The site on the HTH domain-containing protein from Fulvivirga posed a problem of mixed chemistry. Lysines and arginines lay along the same surface as several glutamates, with polar and nonpolar side chains between them, so a binder had to accommodate both signs of charge while finding something to pack against. The binder here was a nanobody (VHH), numbered sequentially along its chain. All structures and outcomes described were predicted by a model, and none was measured.

Target sequence: MTNDEKRNLYLRLDRMIRMKYKGGASALANRLGVSRSTFFRCIEEMKSMGAPIYYNELSQRYCYEEEGSFAFGFIRDITLERRD

Starting nanobody: EVQLVESGGGLVQAGGSLRLSCAASGRGISLNEMGWFRQAPGKERTFVARIDWSSGSTYYADSVKGRFTISRDNAKNTVYLQMNSLKPEDTAIYYCAAELSVSPTFVKVYWGQGTQVTVSS

Folding the sequences together gives this model.
Amino acid sequence: MTNDEKRNLYLRLDRMIRMKYKGGASALANRLGVSRSTFFRCIEEMKSMGAPIYYNELSQRYCYEEEGSFAFGFIRDITLERRD
Amino acid sequence: EVQLVESGGGLVQAGGSLRLSCAASGRGISLNEMGWFRQAPGKERTFVARIDWSSGSTYYADSVKGRFTISRDNAKNTVYLQMNSLKPEDTAIYYCAAELSVSPTFVKVYWGQGTQVTVSS
Repeated sequence: MTNDEKRNLYLRLDRMIRMKYKGGASALANRLGVSRSTFFRCIEEMKSMGAPIYYNELSQRYCYEEEGSFAFGFIRDITLERRD
Repeated sequence: EVQLVESGGGLVQAGGSLRLSCAASGRGISLNEMGWFRQAPGKERTFVARIDWSSGSTYYADSVKGRFTISRDNAKNTVYLQMNSLKPEDTAIYYCAAELSVSPTFVKVYWGQGTQVTVSS
């Protein structure tokens, strides 16, 4: 999976969480077009980046513990592009 | 401020019945789901039953199917748990849970303080 495909996967899962999509791992993996193992890896990777994802057993969906969104902001290139 | 108020717990003989209630109160409540969980001494809290607020669809843990019935009163933002044919293993603190929409893109789950159910043999 390319870095762009992986970034797209994170943003799609973020949107599913914020849009309150119902379903467990199998249902969401199917919607994303990935295996269950790829889905769980995606969840763990997003958590390691600070996304407060949990499975809501009451409503049977993935949720955030805090209001927010997962996003890759643009990098202001003061040091990379350098110069200005 | 959202509050969940549980009632109806108590001591009952095996084979008996109890009815639990949980009312959700607060300004601008948008309920998505309500349900019941329970925690026996020294064990993890486990799912008992839930009801989807808009559709009324119900779901139960296998251990309570056929004995417990969850229902709702939409006008009162209240969920009920009718517990029949109670067994000593049903002894636990029963917690009400409610999921509310805080915004179009964010939900929050609120928990009650719990009500004790004790089933003696």

The starting design, for which the model found no reliable binding arrangement, served as the initial lead. Each mutant was made from the current lead and compared with it.

## Mutant 1: positions 32, 33 and 107

This mutant combined N to Y at position 32 and E to N at position 33, both in CDR1, with V to E at position 107 in CDR3. None of the original residues had dependable contacts. The mutant underperformed in silico and was set aside. It too lacked a credible placement, so contacts could not explain the difference.

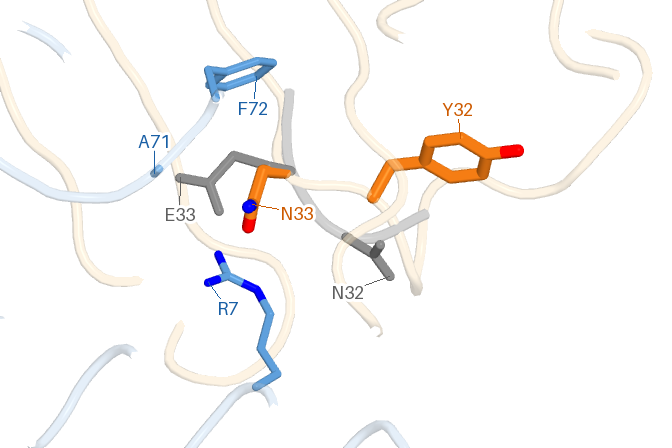
N to Y at position 32 and E to N at position 33 near target R7, A71 and F72, with old side chains in gray, new ones in orange and target residues in blue. In every panel, a dashed line is a polar contact in that particular model; the discussion ignores those that don't recur across predictions.

## Mutant 2: position 105

The mutation was T to W at position 105, a CDR3 site with no established partner. The predicted outcome was essentially unchanged, and the starting design remained the current lead. The new indole lay against target R18, a common pairing of aromatic ring and arginine, but brought no evident advantage.

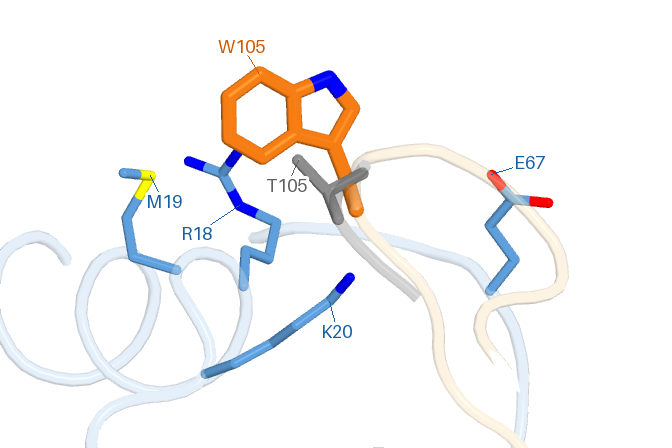
T to W at position 105, with target R18, M19, K20 and E67.

## Mutant 3: position 107

V to T at position 107 replaced a methyl group with a hydroxyl, in a residue that had no defined contacts. The result was a predicted gain, and the mutant became the current lead. The nanobody now had a defined placement, in which its T107 packed against target K20 and hydrogen-bonded to target R61. Threonine probably suited this basic patch because it kept the compact, branched shape of valine while adding a hydrogen-bond acceptor.

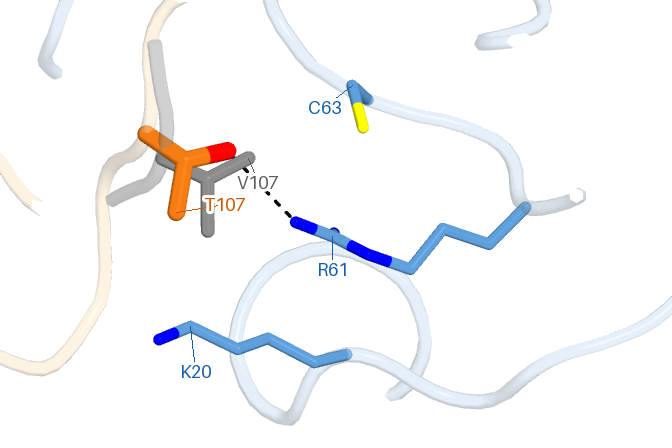
V to T at position 107, with target K20, R61 and C63.

## Mutant 4: positions 33, 99 and 107

The mutations were E to V at position 33, E to D at position 99 in CDR3, and T to W at position 107. Binder E33 had formed a salt bridge with target K22 and rested against L58. Binder E99 had hydrogen-bonded to target N56 and S59 and paired with R61, which binder T107 also engaged.

The mutant was less likely to bind, by the model, and was dropped. No reliable complex emerged. A lost charge, a shorter acid or the bulky indole could each have been responsible.

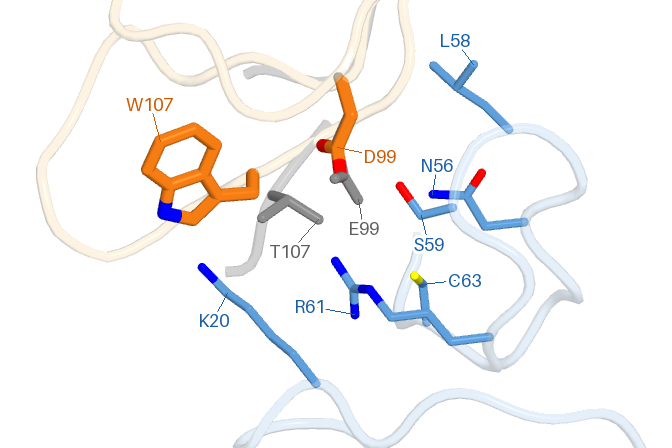
E to D at position 99 and T to W at position 107, with target K20, N56, S59 and R61.

## Mutant 5: position 33

E to H at position 33 changed only the residue that paired with target K22 and lay against L58. This was predicted to be damaging, and the current lead stood. The model could no longer place the nanobody with confidence, suggesting that, in this background, a largely neutral imidazole could not replace the salt bridge.

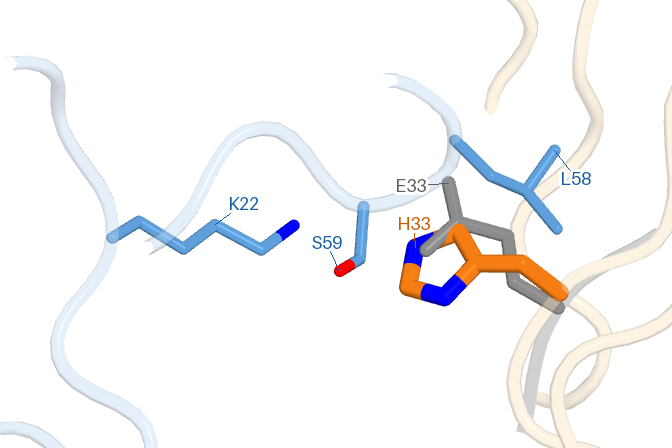
E to H at position 33, with target K22, L58 and S59.

## Mutant 6: positions 33, 106 and 107

E to N at position 33 accompanied F to R at position 106 and T to W at position 107. Binder F106, in CDR3, had packed along target E65, E66 and E67, while binder E33 and T107 had bonded to target K22 and R61, respectively. A large predicted loss followed, and the mutant was discarded with no clear binding mode. Arginine might seem a natural partner for glutamates, but any such attraction apparently failed to offset the combined changes.

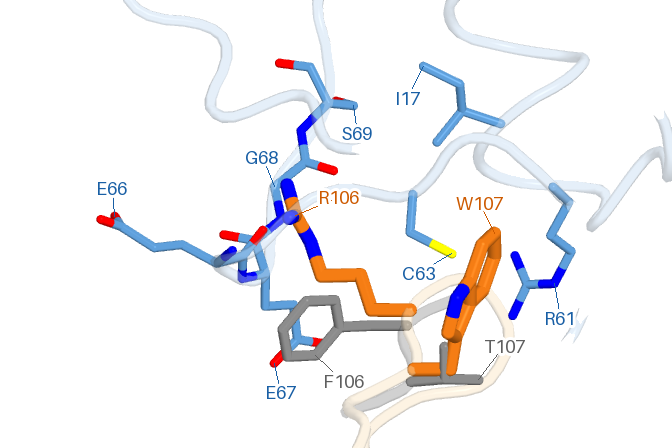
F to R at position 106 and T to W at position 107, with target R61, C63, E66 and E67.

## Mutant 7: position 105

T to K at position 105 altered the residue resting against target R18. The mutant was much less likely to bind, by the model, and was not kept. No dependable interface remained, plausibly because the lysine brought positive charge next to the arginine.

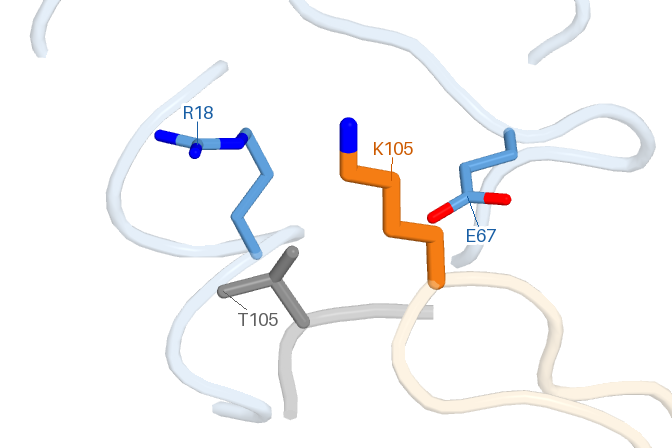
T to K at position 105, with target R18 and E67.

## Mutant 8: positions 57, 100 and 106

This mutant carried S to R at position 57 in CDR2, with L to S at position 100 and F to D at position 106 in CDR3. Of the old residues, only F106 had held steady contacts, along the target's glutamates. The set was predicted to be severely damaging and was abandoned. The complex became uncertain, perhaps through repulsion between the aspartate and that acidic loop, although the other mutations may have contributed.

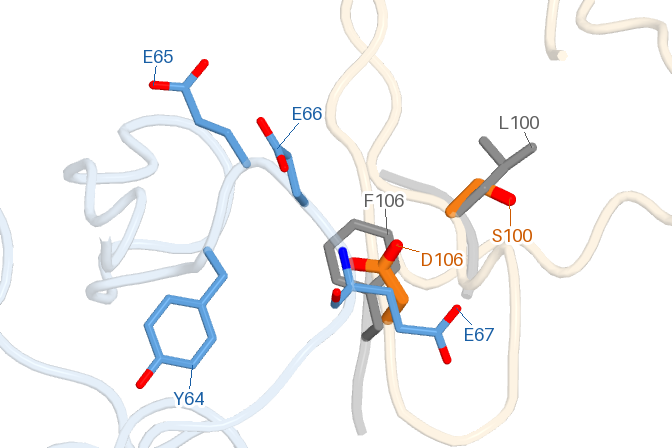
L to S at position 100 and F to D at position 106, with target Y64, E65, E66 and E67.

## Mutant 9: positions 32, 106 and 107

N to V at position 32 was joined by F to H at position 106 and T to P at position 107. Binder N32 had only grazed target K20, whereas binder F106 lay along the acidic loop and T107 bonded to target R61. The mutant underperformed badly in silico, leaving the current lead in place. It had no convincing placement. Proline removed the hydroxyl and constrained the backbone, a possible cause that was not tested alone.

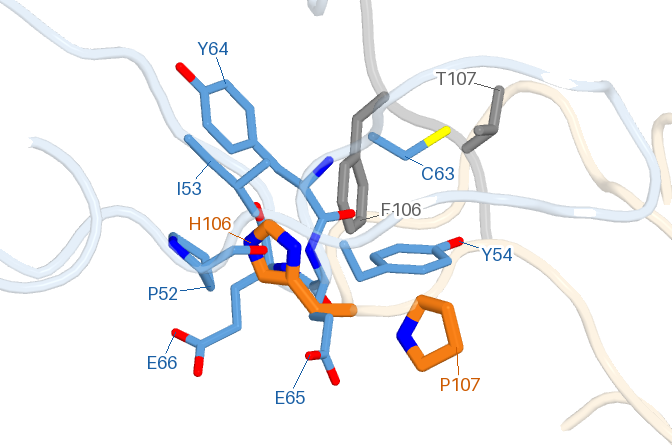
F to H at position 106 and T to P at position 107, with target Y54, C63, Y64, E65 and E66.

## Mutant 10: positions 34, 50 and 97

The mutations were M to L at position 34 in CDR1, R to T at position 50 in CDR2, and A to P at position 97 in CDR3. Binder M34 and A97 had only brushed target L58, while binder R50 had packed against L58 and Q60 and hydrogen-bonded to the latter. Together the mutations were predicted to be advantageous, and all were carried forward in the new lead.

Binder T50 packed against target L58 and hydrogen-bonded to its backbone, and binder P97 also packed against it, while L34 stayed peripheral. Elsewhere, binder D52 gained a salt bridge with target K22, binder E33 met target S59, and binder Y59 met target Q60. Compact side chains may have let the target loop seat more closely, but no single mutation could be credited.

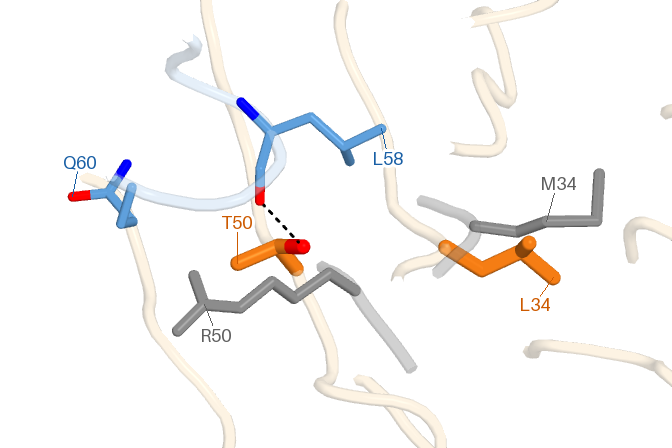
M to L at position 34 and R to T at position 50, with target L58 and Q60.

## Mutant 11: position 105

T to W at position 105 was tried in the new background, where the threonine lay against target R18. This time there was a predicted loss, and threonine was retained. The indole packed against target M19 instead, and binder S101 lost a hydrogen bond to target K20. A large ring, previously neutral, may have disturbed CDR3 as it now sat.

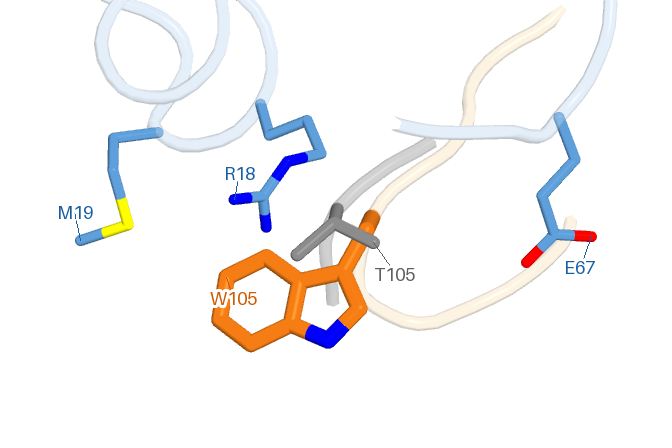
T to W at position 105, with target R18, M19 and E67.

## Mutant 12: position 104

P to E at position 104 changed a CDR3 residue in marginal contact with target R18 and K20. It was predicted to be tolerated, with no real change, and was not adopted. The glutamate was equally peripheral and formed no salt bridge, probably explaining why its complementary charge added nothing.

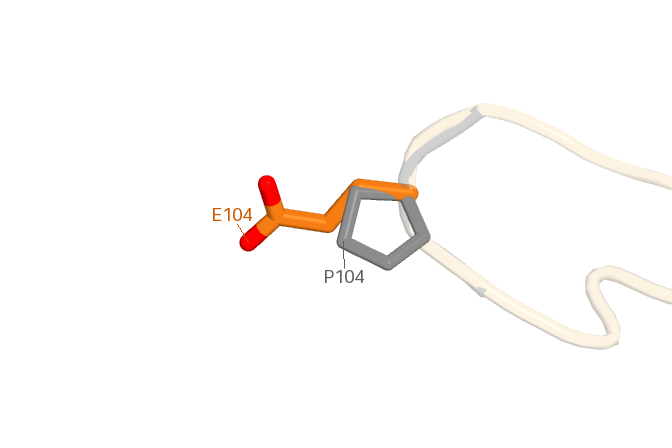
P to E at position 104, with no target residue near enough to be drawn.

## Mutant 13: positions 52, 105 and 106

D to E at position 52 in CDR2 was combined with T to E at position 105 and F to N at position 106. The old residues had engaged target K22, R18 and the acidic loop, respectively. By the model, the mutant was far less likely to bind, and it was rejected. No trustworthy complex was found. Offering acids to the basic residues was insufficient, possibly because the aromatic packing was removed at the same time.

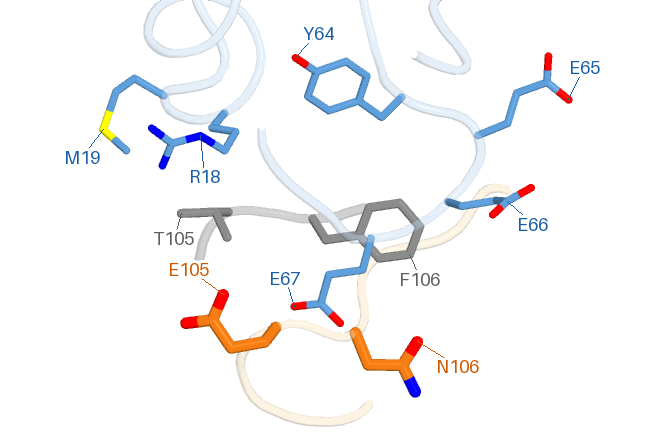
T to E at position 105 and F to N at position 106, with target R18, M19, E65, E66 and E67.

## Mutant 14: positions 34, 59 and 105

This mutant made L to A at position 34, Y to K at position 59 in CDR2, and T to I at position 105. The old residues had, respectively, skimmed target L58, packed against Q60 and rested on R18. The predicted loss was large, and the current lead was kept. The placement became unreliable, perhaps through weaker support for CDR1, loss of the tyrosine ring or crowding beside the target arginine.

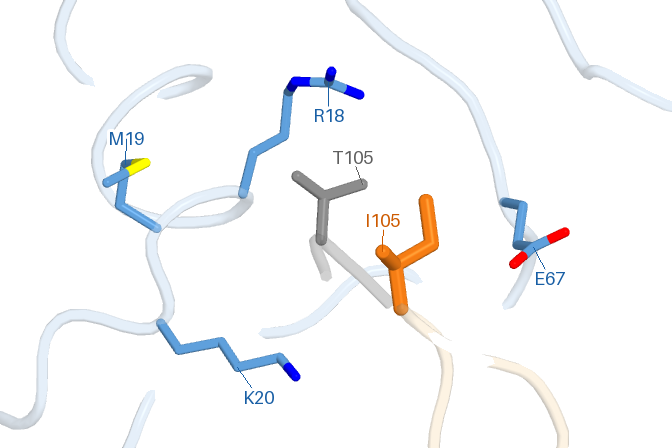
T to I at position 105, with target R18, M19, K20 and E67.

## Mutant 15: positions 35, 52 and 105

G to F at position 35 in CDR1 came with D to Q at position 52 and T to D at position 105. Binder G35 had lain at the edge of target L58, binder D52 had paired with target K22, and binder T105 had contacted target R18. The combination was predicted to be highly damaging and went no further. The model settled on no binding mode. The phenyl ring may have crowded the leucine's space, and glutamine could not preserve the salt bridge.

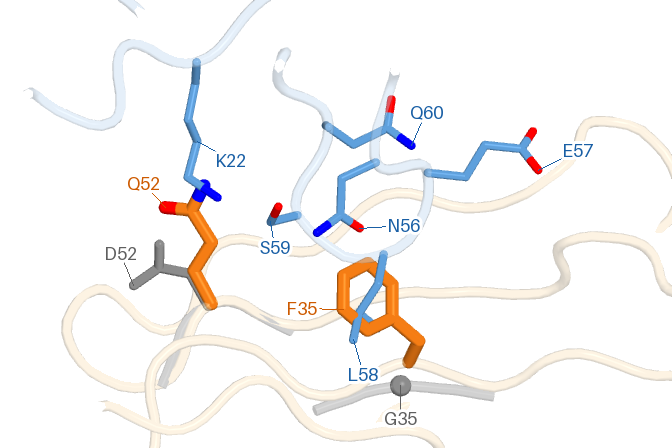
G to F at position 35 and D to Q at position 52, with target K22, N56, E57, L58, S59 and Q60.

## Mutant 16: position 33

E to H at position 33 was revisited, with the glutamate now paired with target K22 and packed against L58 and S59. The mutant outperformed the current lead in silico and replaced it. Binder H33 hydrogen-bonded to target K22 and kept the packing, although binder E99 lost its hydrogen bond to target N56.

The contrast with mutant 5 lay in the background mutations at positions 34, 50 and 97. With binder D52 now pairing with target K22, the charge at position 33 had probably become dispensable, allowing a flat, polar ring to serve better.

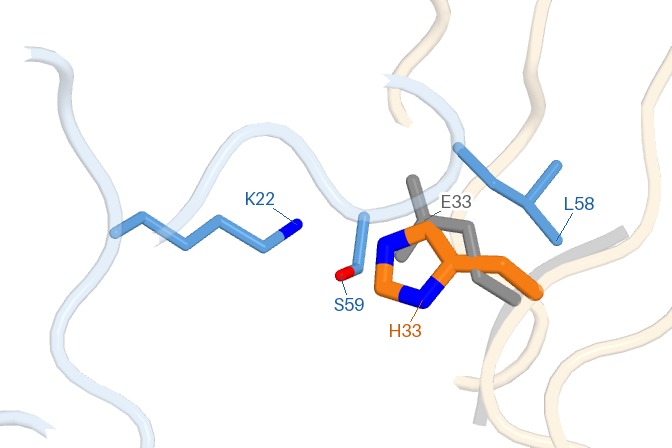
E to H at position 33, with target K22, L58 and S59.

## Mutant 17: positions 99, 106 and 107

The mutations were E to K at position 99, F to M at position 106 and T to K at position 107. Binder E99 had bonded to target S59 and R61, binder F106 had covered the acidic loop, and binder T107 had engaged target K20 and R61. A large predicted loss ruled the mutant out. No secure interface remained, plausibly because both lysines faced a basic patch, though loss of the phenyl ring may also have mattered.

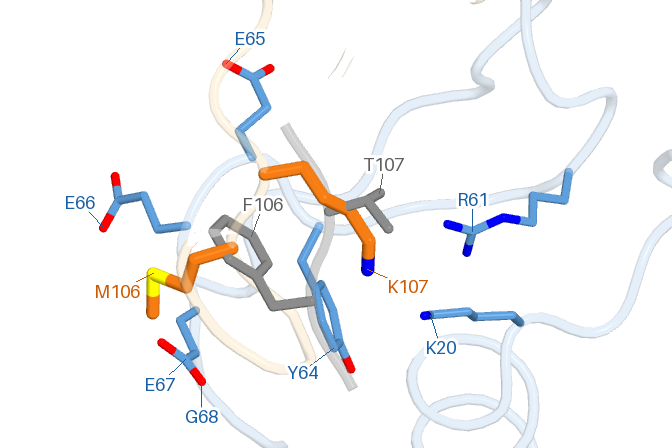
F to M at position 106 and T to K at position 107, with target K20, R61, E65, E66 and E67.

## What the target asked of a binder

The best design was mutant 16, which differed from the start by H33, L34, T50, P97 and T107. By the model it was far more likely to bind than the starting nanobody, although its interface was predicted with only moderate confidence.

Final nanobody: EVQLVESGGGLVQAGGSLRLSCAASGRGISLNHLGWFRQAPGKERTFVATIDWSSGSTYYADSVKGRFTISRDNAKNTVYLQMNSLKPEDTAIYYCPAELSVSPTFTKVYWGQGTQVTVSS

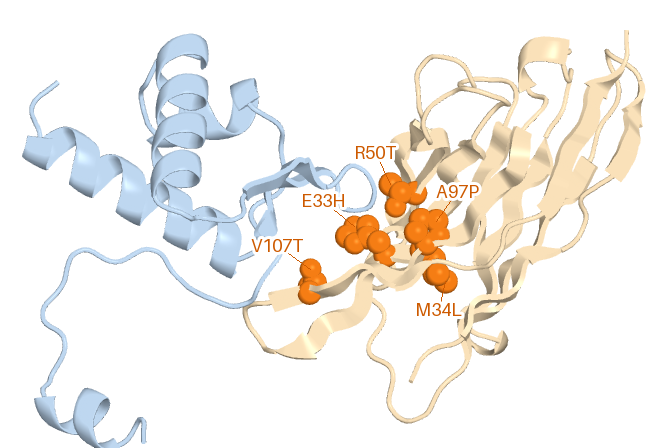
The final complex, with the target in pale blue, the binder in pale orange and side chains that differ from the start as orange spheres.

The predictions favored enclosing target L58 with the compact binder residues T50, P97 and V109, together with the rings of H33 and framework F37. Binder F37 and F47 also packed against target E57, and binder Y59 against target Q60. The nearby basic residues were best met by acids and hydrogen-bonding groups: binder D52 and H33 at target K22, and binder E99 and T107 at target R61. Histidine at position 33 was favored only in the background where binder D52 supplied the salt bridge.

Further along CDR3, the model favored a small, uncharged threonine at position 105 against target R18 and phenylalanine at position 106 along the target's glutamates. Binder S103 hydrogen-bonded to target E67, and the backbone of binder P104 to target K20. Every mutant that replaced F106 suffered a large predicted loss, although each also carried other mutations.

The predictions argued against lysine or a bulky ring at position 105. Less directly, they also disfavored positive charge facing target R61, large side chains at position 107, and giving up the aromatic ring of F106 merely to match the target's charge.